# Mutating a minibinder against a Stigmatella PTS system IIA component

The starting design is a 63-residue, three-helix minibinder set against a largely helical surface of the IIA component of a Stigmatella phosphotransferase system (PTS). All structures and binding effects here are inferred by computation, and none has been observed experimentally.

Target sequence: MRFTDFLSEERIRPALRARERVGVVYELAELLALRGPVQQGVLGRLLLERERIAGTVLAGGVAIPHCRLEGLPRITACVGIQHEGCFFGEPEEGRVRIFVGLVSPMNTSGLHLNLLARIAGMLREPSLREELLATPTAAGILQLLVQAEESHVARMARRGGLVLVEGAGSGHA

Starting binder sequence: MFTRSELREIFRRLIDEFEREVGDDDLEGFNFDDAFEFFIDELEDGGLTSYADLRRLFRALMI

Predicted structure:
């Protein structure tokens, strides 16, 4: 399973219009609600409720608003870029520019956690964050994320095998 | 107050509990270290200091 299996071009907004936390959440909820049975307003409220339990801001100006809910037929993801930066959590966490939204059915708890960890791990790379901010189209952002996930999965497979750990010096070129 | 090593052990136990609940082939490609760093980031924002609070935070990530 790949994170990008749950993302489509129509759920990527290269330039979010909302400038503040609540507006951003509802704009992400709009993307998540596309062609689905759960309305934007319901998703927006649940995402805000989840955010109040423990914020989802990560280092490097990233946030991953997420929740699980009944009545959702499948895992759905979205991506939004706010180029000016939005205070989404505590002031000391700074402005957030990269938003990845994730909503999941209640019966997908294992996959939900795995996808959150995958997204966070991918976006820890400063080069990916910089490339996302520099890419003006939804199609370009999707392609970047597909390629970044392929690279991330390959690195994790090498770290999971004993052989990969012993090869730390093999990058002599 | 928990040390990072204690938090890692607590997180491992929470993951083990979760896996028993879900019985999970869907953890293919799961990275424990990435998930732990995500959990730590959430914890530092919340200021949680008890096992019950940590378990509640972990369970909240699953809602």
């Amino acid at each position: 399973m790949r994170f990008t299996d749950f993302l489509s071009e129509e759920r990527i907004r290269p330039a979010l219009r909302a400038r503040e936390r609540v507006g951003v959440v509802y704009e992400l909820a709009e993307l998540l609600a596309l062609r689905g049975p759960v309305q934007q307003g319901v998703l927006g409220r649940l995402l805000l409720e989840r955010e109040r339990i423990a914020g989802t801001v990560l280092a490097g100006g990233v946030a991953i608003p997420h929740c699980r809910l009944e009545g959702l037929p499948r895992i759905t993801a979205c991506v939004g870029i706010q180029h000016e930066g939005c205070f989404f959590g505590e002031p000391e966490e700074g402005r957030v520019r990269i938003f990845v939204g994730l909503v999941s059915p209640m019966n997908t708890s294992g996959l939900h956690l795995n996808l959150l960890a995958r997204i966070a791990g991918m976006l820890r790379e400063p080069s990916l964050r910089e490339e996302l901010l520099a890419t003006p189209t939804a199609a370009g952002i999707l392609q970047l994320l597909v390629q970044a996930e392929e690279s991330h999965v390959a690195r994790m497979a090498r770290r999971g095998g004993l052989v990969l750990v012993e090869g730390a010096g093999s990058g002599h070129a | 107050m928990f040390t990072r090593s204690e938090l890692r052990e607590i997180f491992r136990r929470l993951i083990d509990e979760f896996e028993r609940e879900v019985g999970d082939d869907d953890l293919e490609g799961f990275n424990f270290d990435d998930a732990f760093e995500f959990f730590i980031d959430e914890l530092e924002d919340g200021g949680l200091t008890s096992y019950a609070d940590l378990r509640r935070l972990f369970r909240a990530l699953m809602i």

The binder's Phe18 in helix 1, Leu27 and Phe30 in the following loop, and Met62 in helix 3 cover the target's Ser109, Gly110, Leu113 and Asn114. From helix 2, Phe38 rests on the target's Leu58, Leu116 and Ala120, Asp34 hydrogen-bonds to its His152, and Asp41 forms a salt bridge with its Arg124. The binder's C-terminal backbone hydrogen-bonds to the target's Arg50 and Arg68.

Each variant is built on and compared with the incumbent, the best design up to that point. Mutated positions always belong to the binder.

## Isoleucine in place of Ala35

This mutation is predicted to be deleterious. Ala35, in helix 2, only grazes the target's Ala117, and with isoleucine the complex cannot be modelled reliably. A bulkier, β-branched side chain may fit poorly against the target helix, though there is no dependable structure to confirm it.

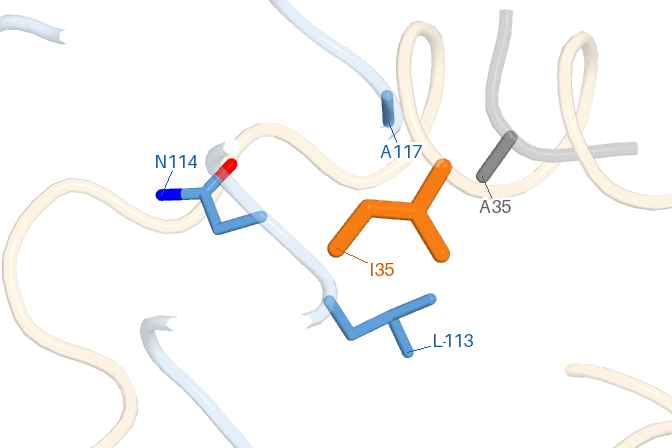
Isoleucine (orange) in place of Ala35 (gray), with the target's Leu113, Asn114 and Ala117 in blue. Dashes in these pictures mark polar contacts in a single prediction; the text counts only contacts that most of the models share.

## Lysine in place of Phe38, methionine in place of Ala60

The pair is expected to hurt, and it yields no trustworthy binding geometry. In the incumbent, Phe38 covers the target's Leu58, Leu116 and Ala120, while Ala60 bonds to the target's Arg50 through its backbone. Putting a charge on that nonpolar patch is the likelier problem, but the methionine could contribute.

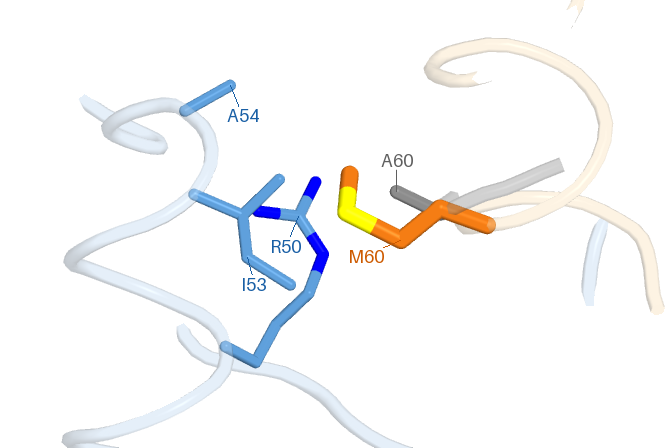
Methionine in place of Ala60, laid onto the earlier pose near the target's Arg50, Ile53 and Ala54.

## Glutamate in place of Val22

The prediction here is neutral. Valine in helix 1 brushes the target's Ser109 and Gly110, and glutamate brushes only Ser109. Such a peripheral site apparently tolerates a charge without profiting from it, so the starting design remains the incumbent.

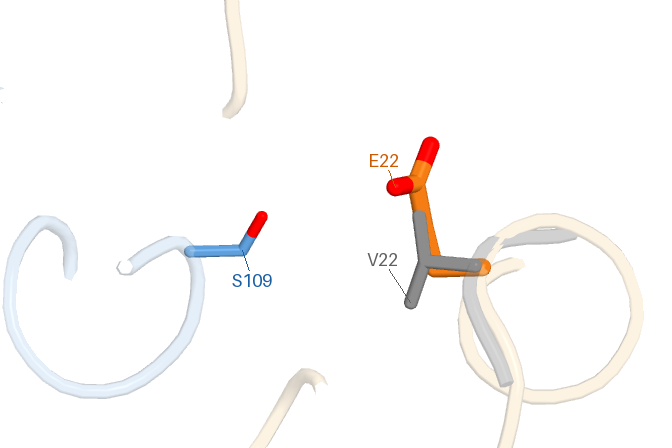
Glutamate in place of Val22 beside the target's Ser109, with the old binder laid onto the new pose.

## Glutamate in place of Asp34, proline in place of Ala35

These mutations are expected to help greatly, and the variant becomes the incumbent. Glutamate, one methylene longer than aspartate, keeps the hydrogen bond to the target's His152 and also reaches its Arg118, adding packing and a salt bridge. Proline lies against the target's Asn114 and Ala117, where alanine hardly made contact. It sits near the start of helix 2, where a helix accommodates its ring most easily.

The binder also shifts. Its Asp45 gains a salt bridge with the target's Arg124 and its Asp41 packs against that arginine, while Met62 loses its backbone bond to the target's Arg68. With so much changing together, neither mutation can claim the gain alone.

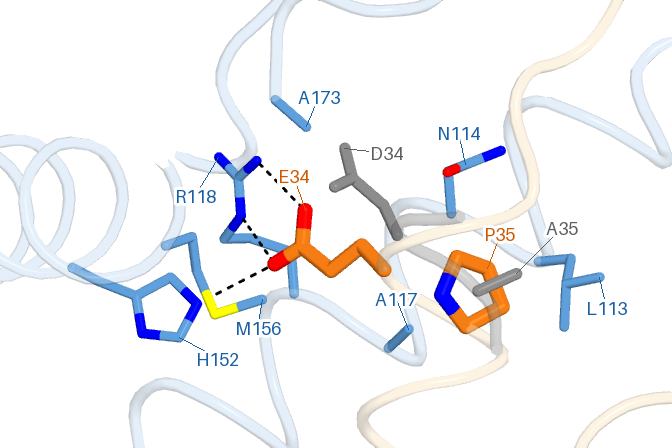
Glutamate in place of Asp34 and proline in place of Ala35 near the target's Asn114, Ala117, Arg118 and His152, with the old binder laid onto the new pose.

## Methionine in place of Phe18, arginine in place of Ala60

Together these are predicted to be neutral and are not kept. Position 18 trades faint contact with the target's Arg68 and Ser109 for faint contact with its Leu113. Arg60 retains the backbone bond to the target's Arg50 and adds hydrogen bonds to the target backbone at Gly55 and Val57. Exposed bonds like these compete with water, which may explain the lack of a net gain.

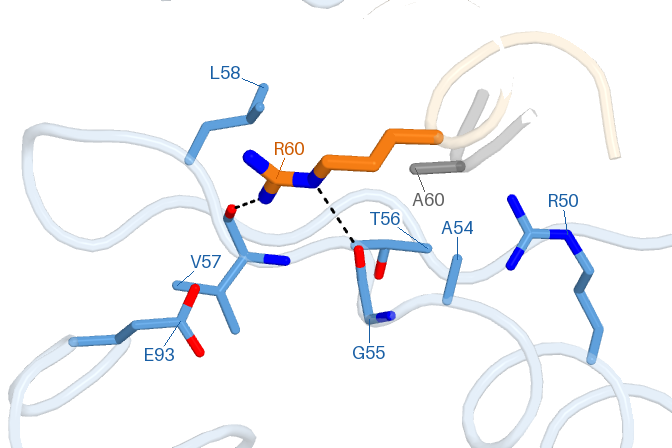
Arginine in place of Ala60, with the target's Arg50, Gly55 and Val57.

## Threonine in place of Phe18, serine in place of Asn31

This variant is expected to hurt binding. Threonine gives up the light contacts Phe18 had with the target, whereas serine preserves the loop's backbone bond to the target's Asn114, and the binder's Gly29 adds another. The contacts explain little. A small, polar residue at 18 may support the binder's own fold less well than phenylalanine or methionine.

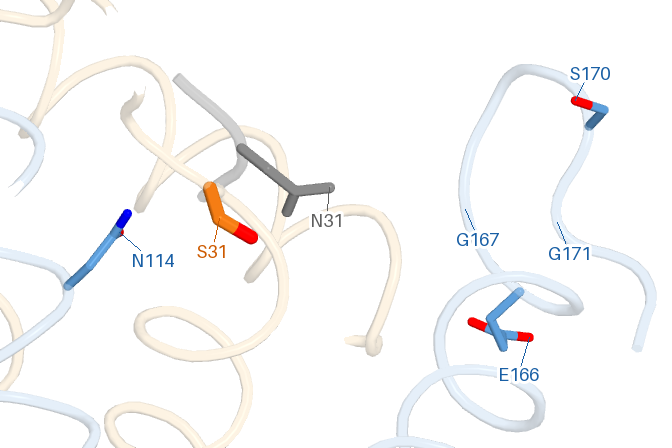
Serine in place of Asn31, with the target's Asn114, Glu166 and Gly167.

## Glutamine in place of Asp26

Glutamine at this loop position is predicted to be deleterious. Aspartate rests against the target's Ser109, while glutamine touches the target's Asn107, bonds backbone to backbone with its Ser109 and Gly110, and makes a further hydrogen bond to Ser109. The richer contacts do not account for the outcome. Perhaps the negative charge matters, since acids are often favorable near the start of a helix, and the target's helix begins here.

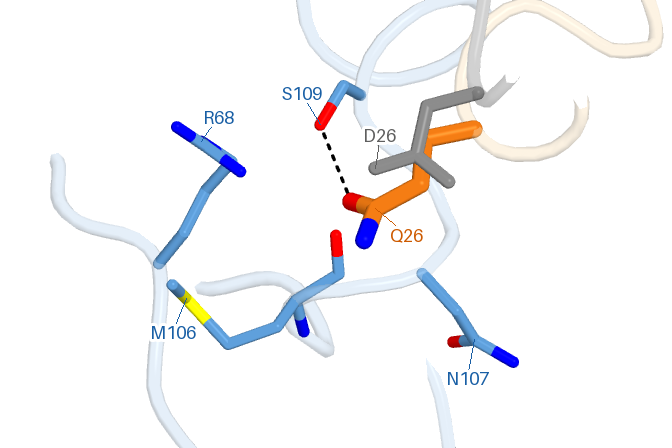
Glutamine in place of Asp26, with the target's Met106, Asn107 and Ser109.

## Aspartate in place of Asn31

This swap is predicted to be neutral, leaving the incumbent in place. Both residues hydrogen-bond to the target's Asn114 through the binder backbone, an interaction that does not require a particular side chain.

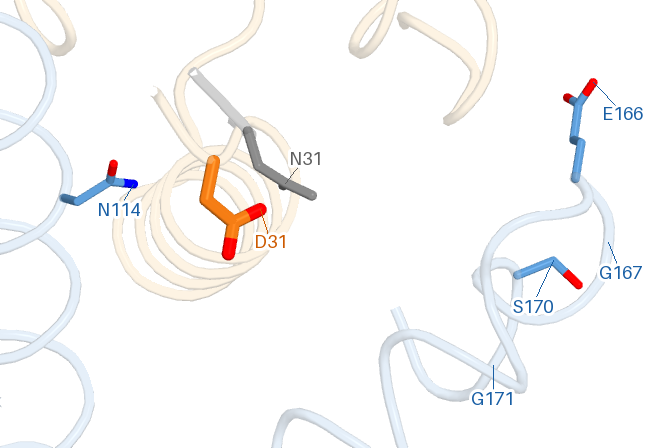
Aspartate in place of Asn31, near the target's Asn114, Glu166 and Ser170.

## Isoleucine in place of Pro35, leucine in place of Ala60

Making both residues larger is expected to hurt. Ile35 adds the target's Leu113 to proline's contacts with Asn114 and Ala117, and Leu60 picks up the target's Ala54 while still bonding to its Arg50. However, the binder moves, and its Leu27 comes off the target's Ser109. Extra bulk may be displacing it, which would fit the earlier isoleucine result.

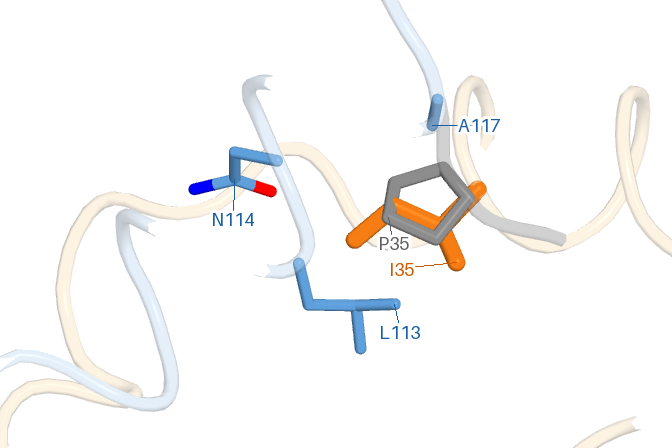
Isoleucine in place of Pro35, against the target's Leu113, Asn114 and Ala117.

## Arginine in place of Pro35, tryptophan in place of Ile63

The predicted effect is strongly deleterious, with no reliable docked structure. Pro35 had been seated on the target's Asn114 and Ala117, and the terminal Ile63 just reached the target's Arg50. Arginine brings length and positive charge near the target's Arg118, and tryptophan greatly enlarges the tail. Either could be responsible.

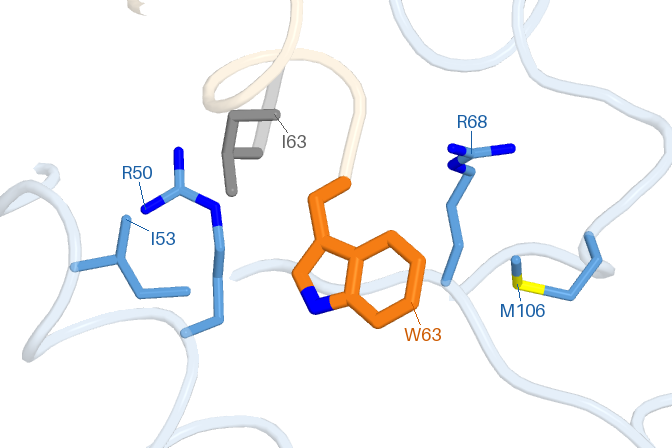
Tryptophan in place of Ile63, with the target's Arg50, Ile53, Arg68 and Met106.

## Glutamate in place of Ala60, proline in place of Met62

This combination is expected to hurt. Glu60 loses the backbone bond to the target's Arg50. Pro62 leaves methionine's place on the target's Leu113 for its Thr56, Leu58 and His66, and the binder's Ile63 moves onto the target's Leu113, Leu116 and Ala117. Proline lacks a backbone NH and may disrupt the end of helix 3. The binder shifts too, losing contacts at Leu27 and Pro35 and the salt bridge from Asp45 to the target's Arg124.

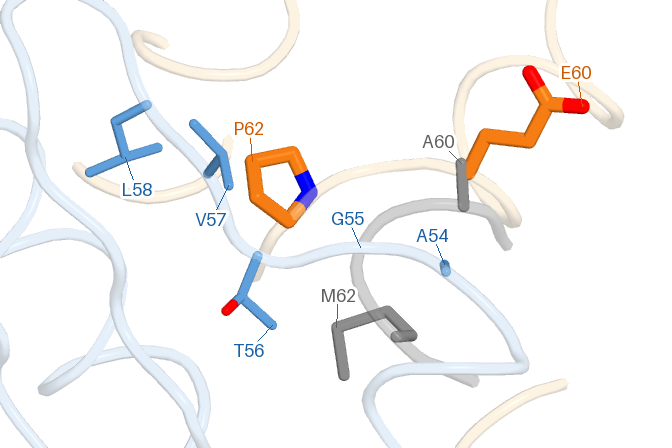
Glutamate in place of Ala60 and proline in place of Met62 near the target's Ala54, Thr56 and Leu58, with the old binder laid onto the new pose.

## Methionine in place of Leu27

Methionine is predicted to be beneficial and joins the incumbent. Leucine in this loop covers only the target's Ser109, whereas methionine also covers Gly110. A flexible, unbranched chain plausibly lies better across the shallow surface a glycine leaves.

Elsewhere, the binder's Gly29 and Met62 gain backbone bonds to the target's Asn114 and Arg68, respectively, and Ile63 settles on the target's Arg50, although Pro35 slips off Asn114.

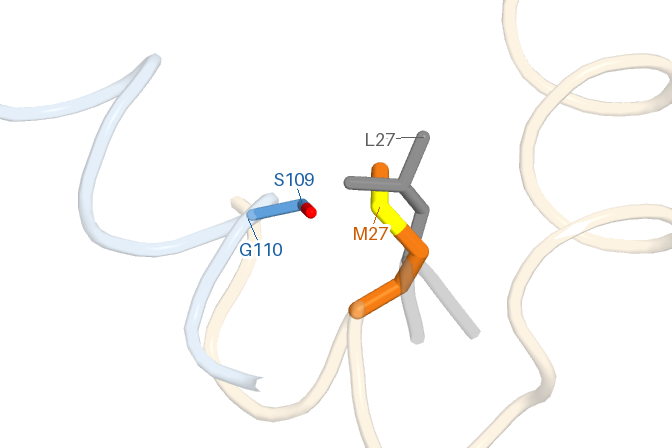
Methionine in place of Leu27, over the target's Ser109 and Gly110.

## Isoleucine in place of Phe38, aspartate in place of Ile63

These two are expected to hurt severely. Ile38 still touches the target's Ala117 and Ala120 but lacks phenylalanine's reach to Leu116. Asp63 forms a salt bridge with the target's Arg50 but gives up isoleucine's contact with the target's Ile53, and Met62 loses its bond to the target's Arg68. One exposed ion pair seems a poor exchange for these losses.

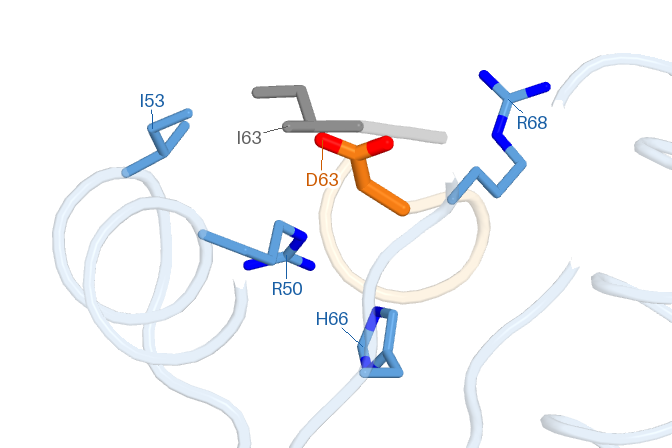
Aspartate in place of Ile63, with the target's Arg50, Ile53 and Arg68.

## Valine in place of Leu43

The smaller residue is expected to help and is carried forward. Neither side chain at this helix 2 position makes lasting contact with the target, so the effect is presumably indirect. The binder's Leu61 now packs against the target's Leu113, suggesting that a change within the binder lets helix 3 sit differently.

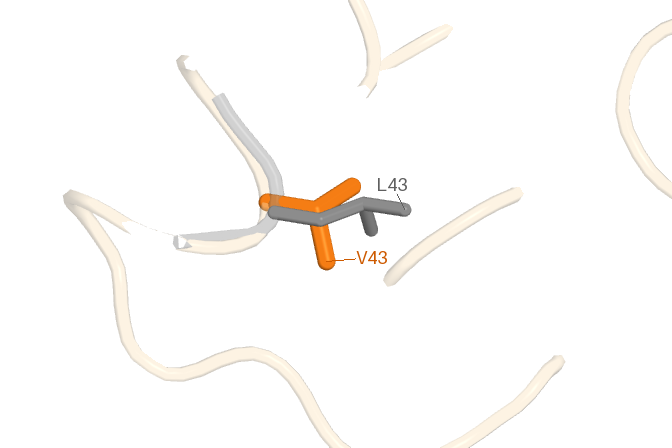
Valine in place of Leu43, with no target residue close enough to be drawn.

## Aspartate in place of Asn31, revisited

With Met27 and Val43 present, this mutation is again predicted to be neutral and is not adopted. The backbone bond to the target's Asn114 persists, reinforcing the idea that the loop's shape matters more here than its charge.

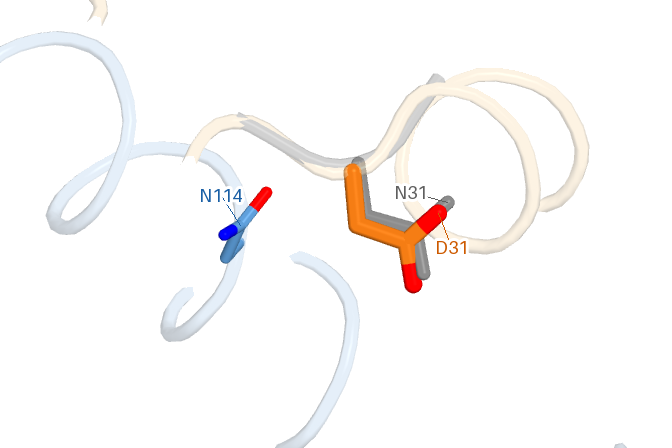
Aspartate in place of Asn31, beside the target's Asn114.

## Glutamine in place of Glu34, methionine in place of Phe38

This pair is predicted to be highly deleterious. Uncharged glutamine manages a hydrogen bond to the target's Arg118 but loses the salt bridge, the bond to His152 and the packing on Arg118 and Met156. Met38, like isoleucine, misses the target's Leu116. The binder's Asp26 also loses hydrogen bonds to the target's Thr108 and Ser109. A new salt bridge from its Glu42 to the target's Arg124 apparently cannot compensate.

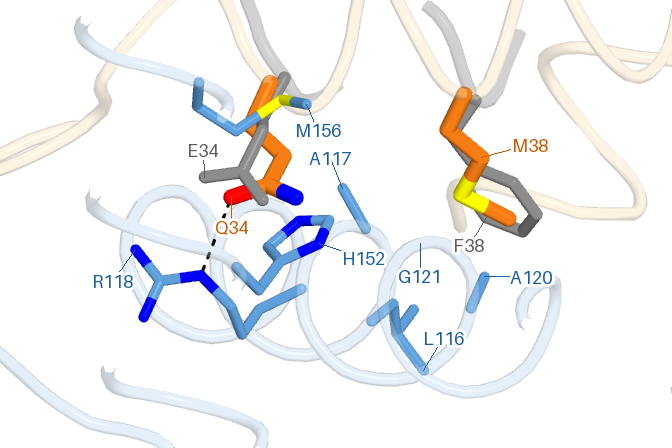
Glutamine in place of Glu34 and methionine in place of Phe38, with the target's Leu116, Arg118, Ala120 and His152.

## Asparagine in place of Asp25, leucine in place of Glu34

Removing both acids is expected to hurt. Loop position 25 skims the target's Asn107 either way. Leu34 packs against the target's Ala117, Arg118 and Met156 but cannot make glutamate's polar bonds to Arg118 and His152. That loss is the likelier cause, even though the binder's Glu37 gains a salt bridge with the target's Arg159.

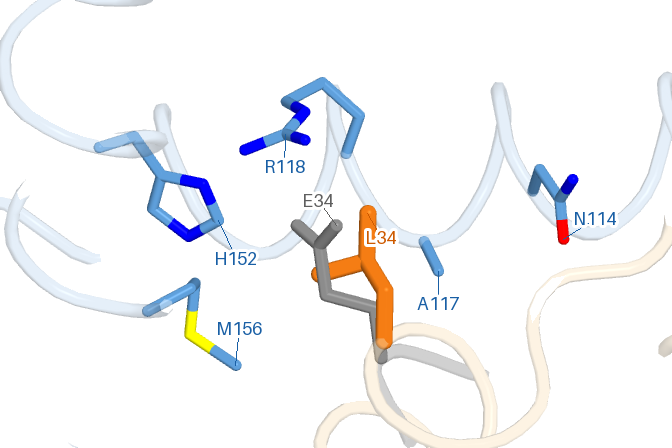
Leucine in place of Glu34, among the target's Ala117, Arg118, His152 and Met156.

## Serine in place of Met27, leucine in place of Pro35

A large deleterious effect is predicted. Serine is too short to cover the target's Ser109 and Gly110, and the neighboring Asp26 loses its hydrogen bonds to Ser109. Leu35 touches the same target residues as proline, Leu113 and Ala117. The loosened loop is the visible damage, but losing proline's rigidity may matter too.

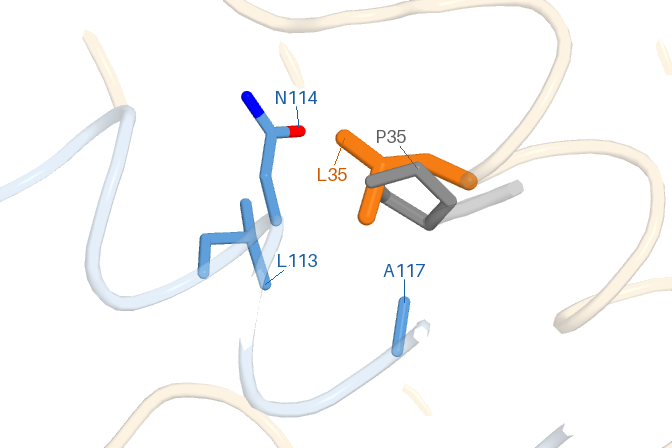
Leucine in place of Pro35, with the target's Leu113, Asn114 and Ala117.

## Leucine in place of Met62, alanine in place of Ile63

This pair is predicted to be beneficial and becomes the incumbent. Leu62 preserves methionine's packing on the target's Ser109 and Leu113 and its backbone bond to Arg68. Ala63 gives up contact with the target's Arg50 and Ile53 and instead pairs backbone to backbone with Arg68, which lies in a strand.

The binder's Leu61 gains a backbone bond to the target's His112 and contact with Leu116, though Asp26 loses bonds to the target backbone at Thr108 and Ser109. A smaller tail may let helix 3 seat more closely, but the two mutations are not tested separately.

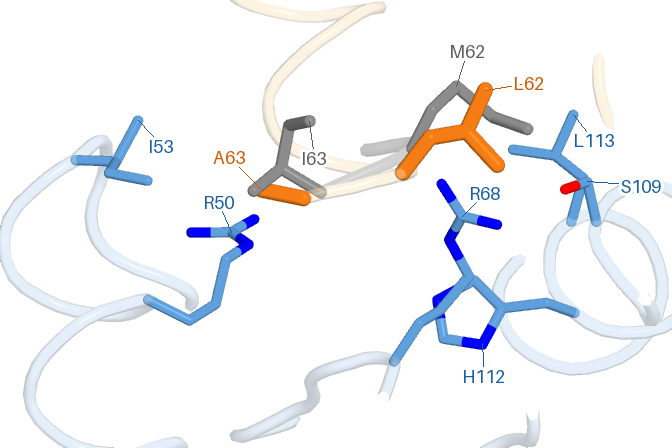
Leucine in place of Met62 and alanine in place of Ile63, with the target's Arg50, Arg68, Ser109 and Leu113.

## What this target wants from a binder

The best design overall carries Met27, Glu34, Pro35, Val43, Leu62 and Ala63. Its interface is confidently modelled, and it is predicted to bind far better than the starting design.

Final binder sequence: MFTRSELREIFRRLIDEFEREVGDDDMEGFNFDEPFEFFIDEVEDGGLTSYADLRRLFRALLA

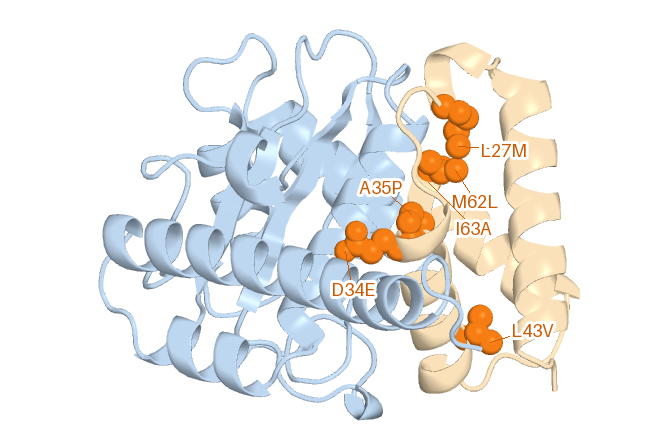
The whole final complex, with the target in pale blue, the binder in pale orange and the side chains that differ from the start as orange spheres.

The predictions favor nonpolar cover along the target helix running from Ser109 to Ala120. That means methionine at binder position 27 over the target's Ser109 and Gly110, Phe30, Leu61 and Leu62 around its Leu113, compact proline at 35 against its Ala117, and phenylalanine at 38 reaching its Leu116. They favor acids alongside: Glu34 for the target's Arg118 and His152, Asp41 and Asp45 for its Arg124, and aspartate over glutamine at 26. Backbone bonds to the target's Asn114, Arg50 and Arg68 complete the interface, with a small residue at 63 and valine at 43 acting from a distance.

Binder positions 22 and 31 tolerate an acid. The predictions argue against bulk at 35, replacing Phe38, removing the charge at 34, a short polar residue at 27 and proline at 62, although most of that evidence comes from paired mutations. Added contacts alone do not reliably improve predicted binding, especially when existing ones are lost.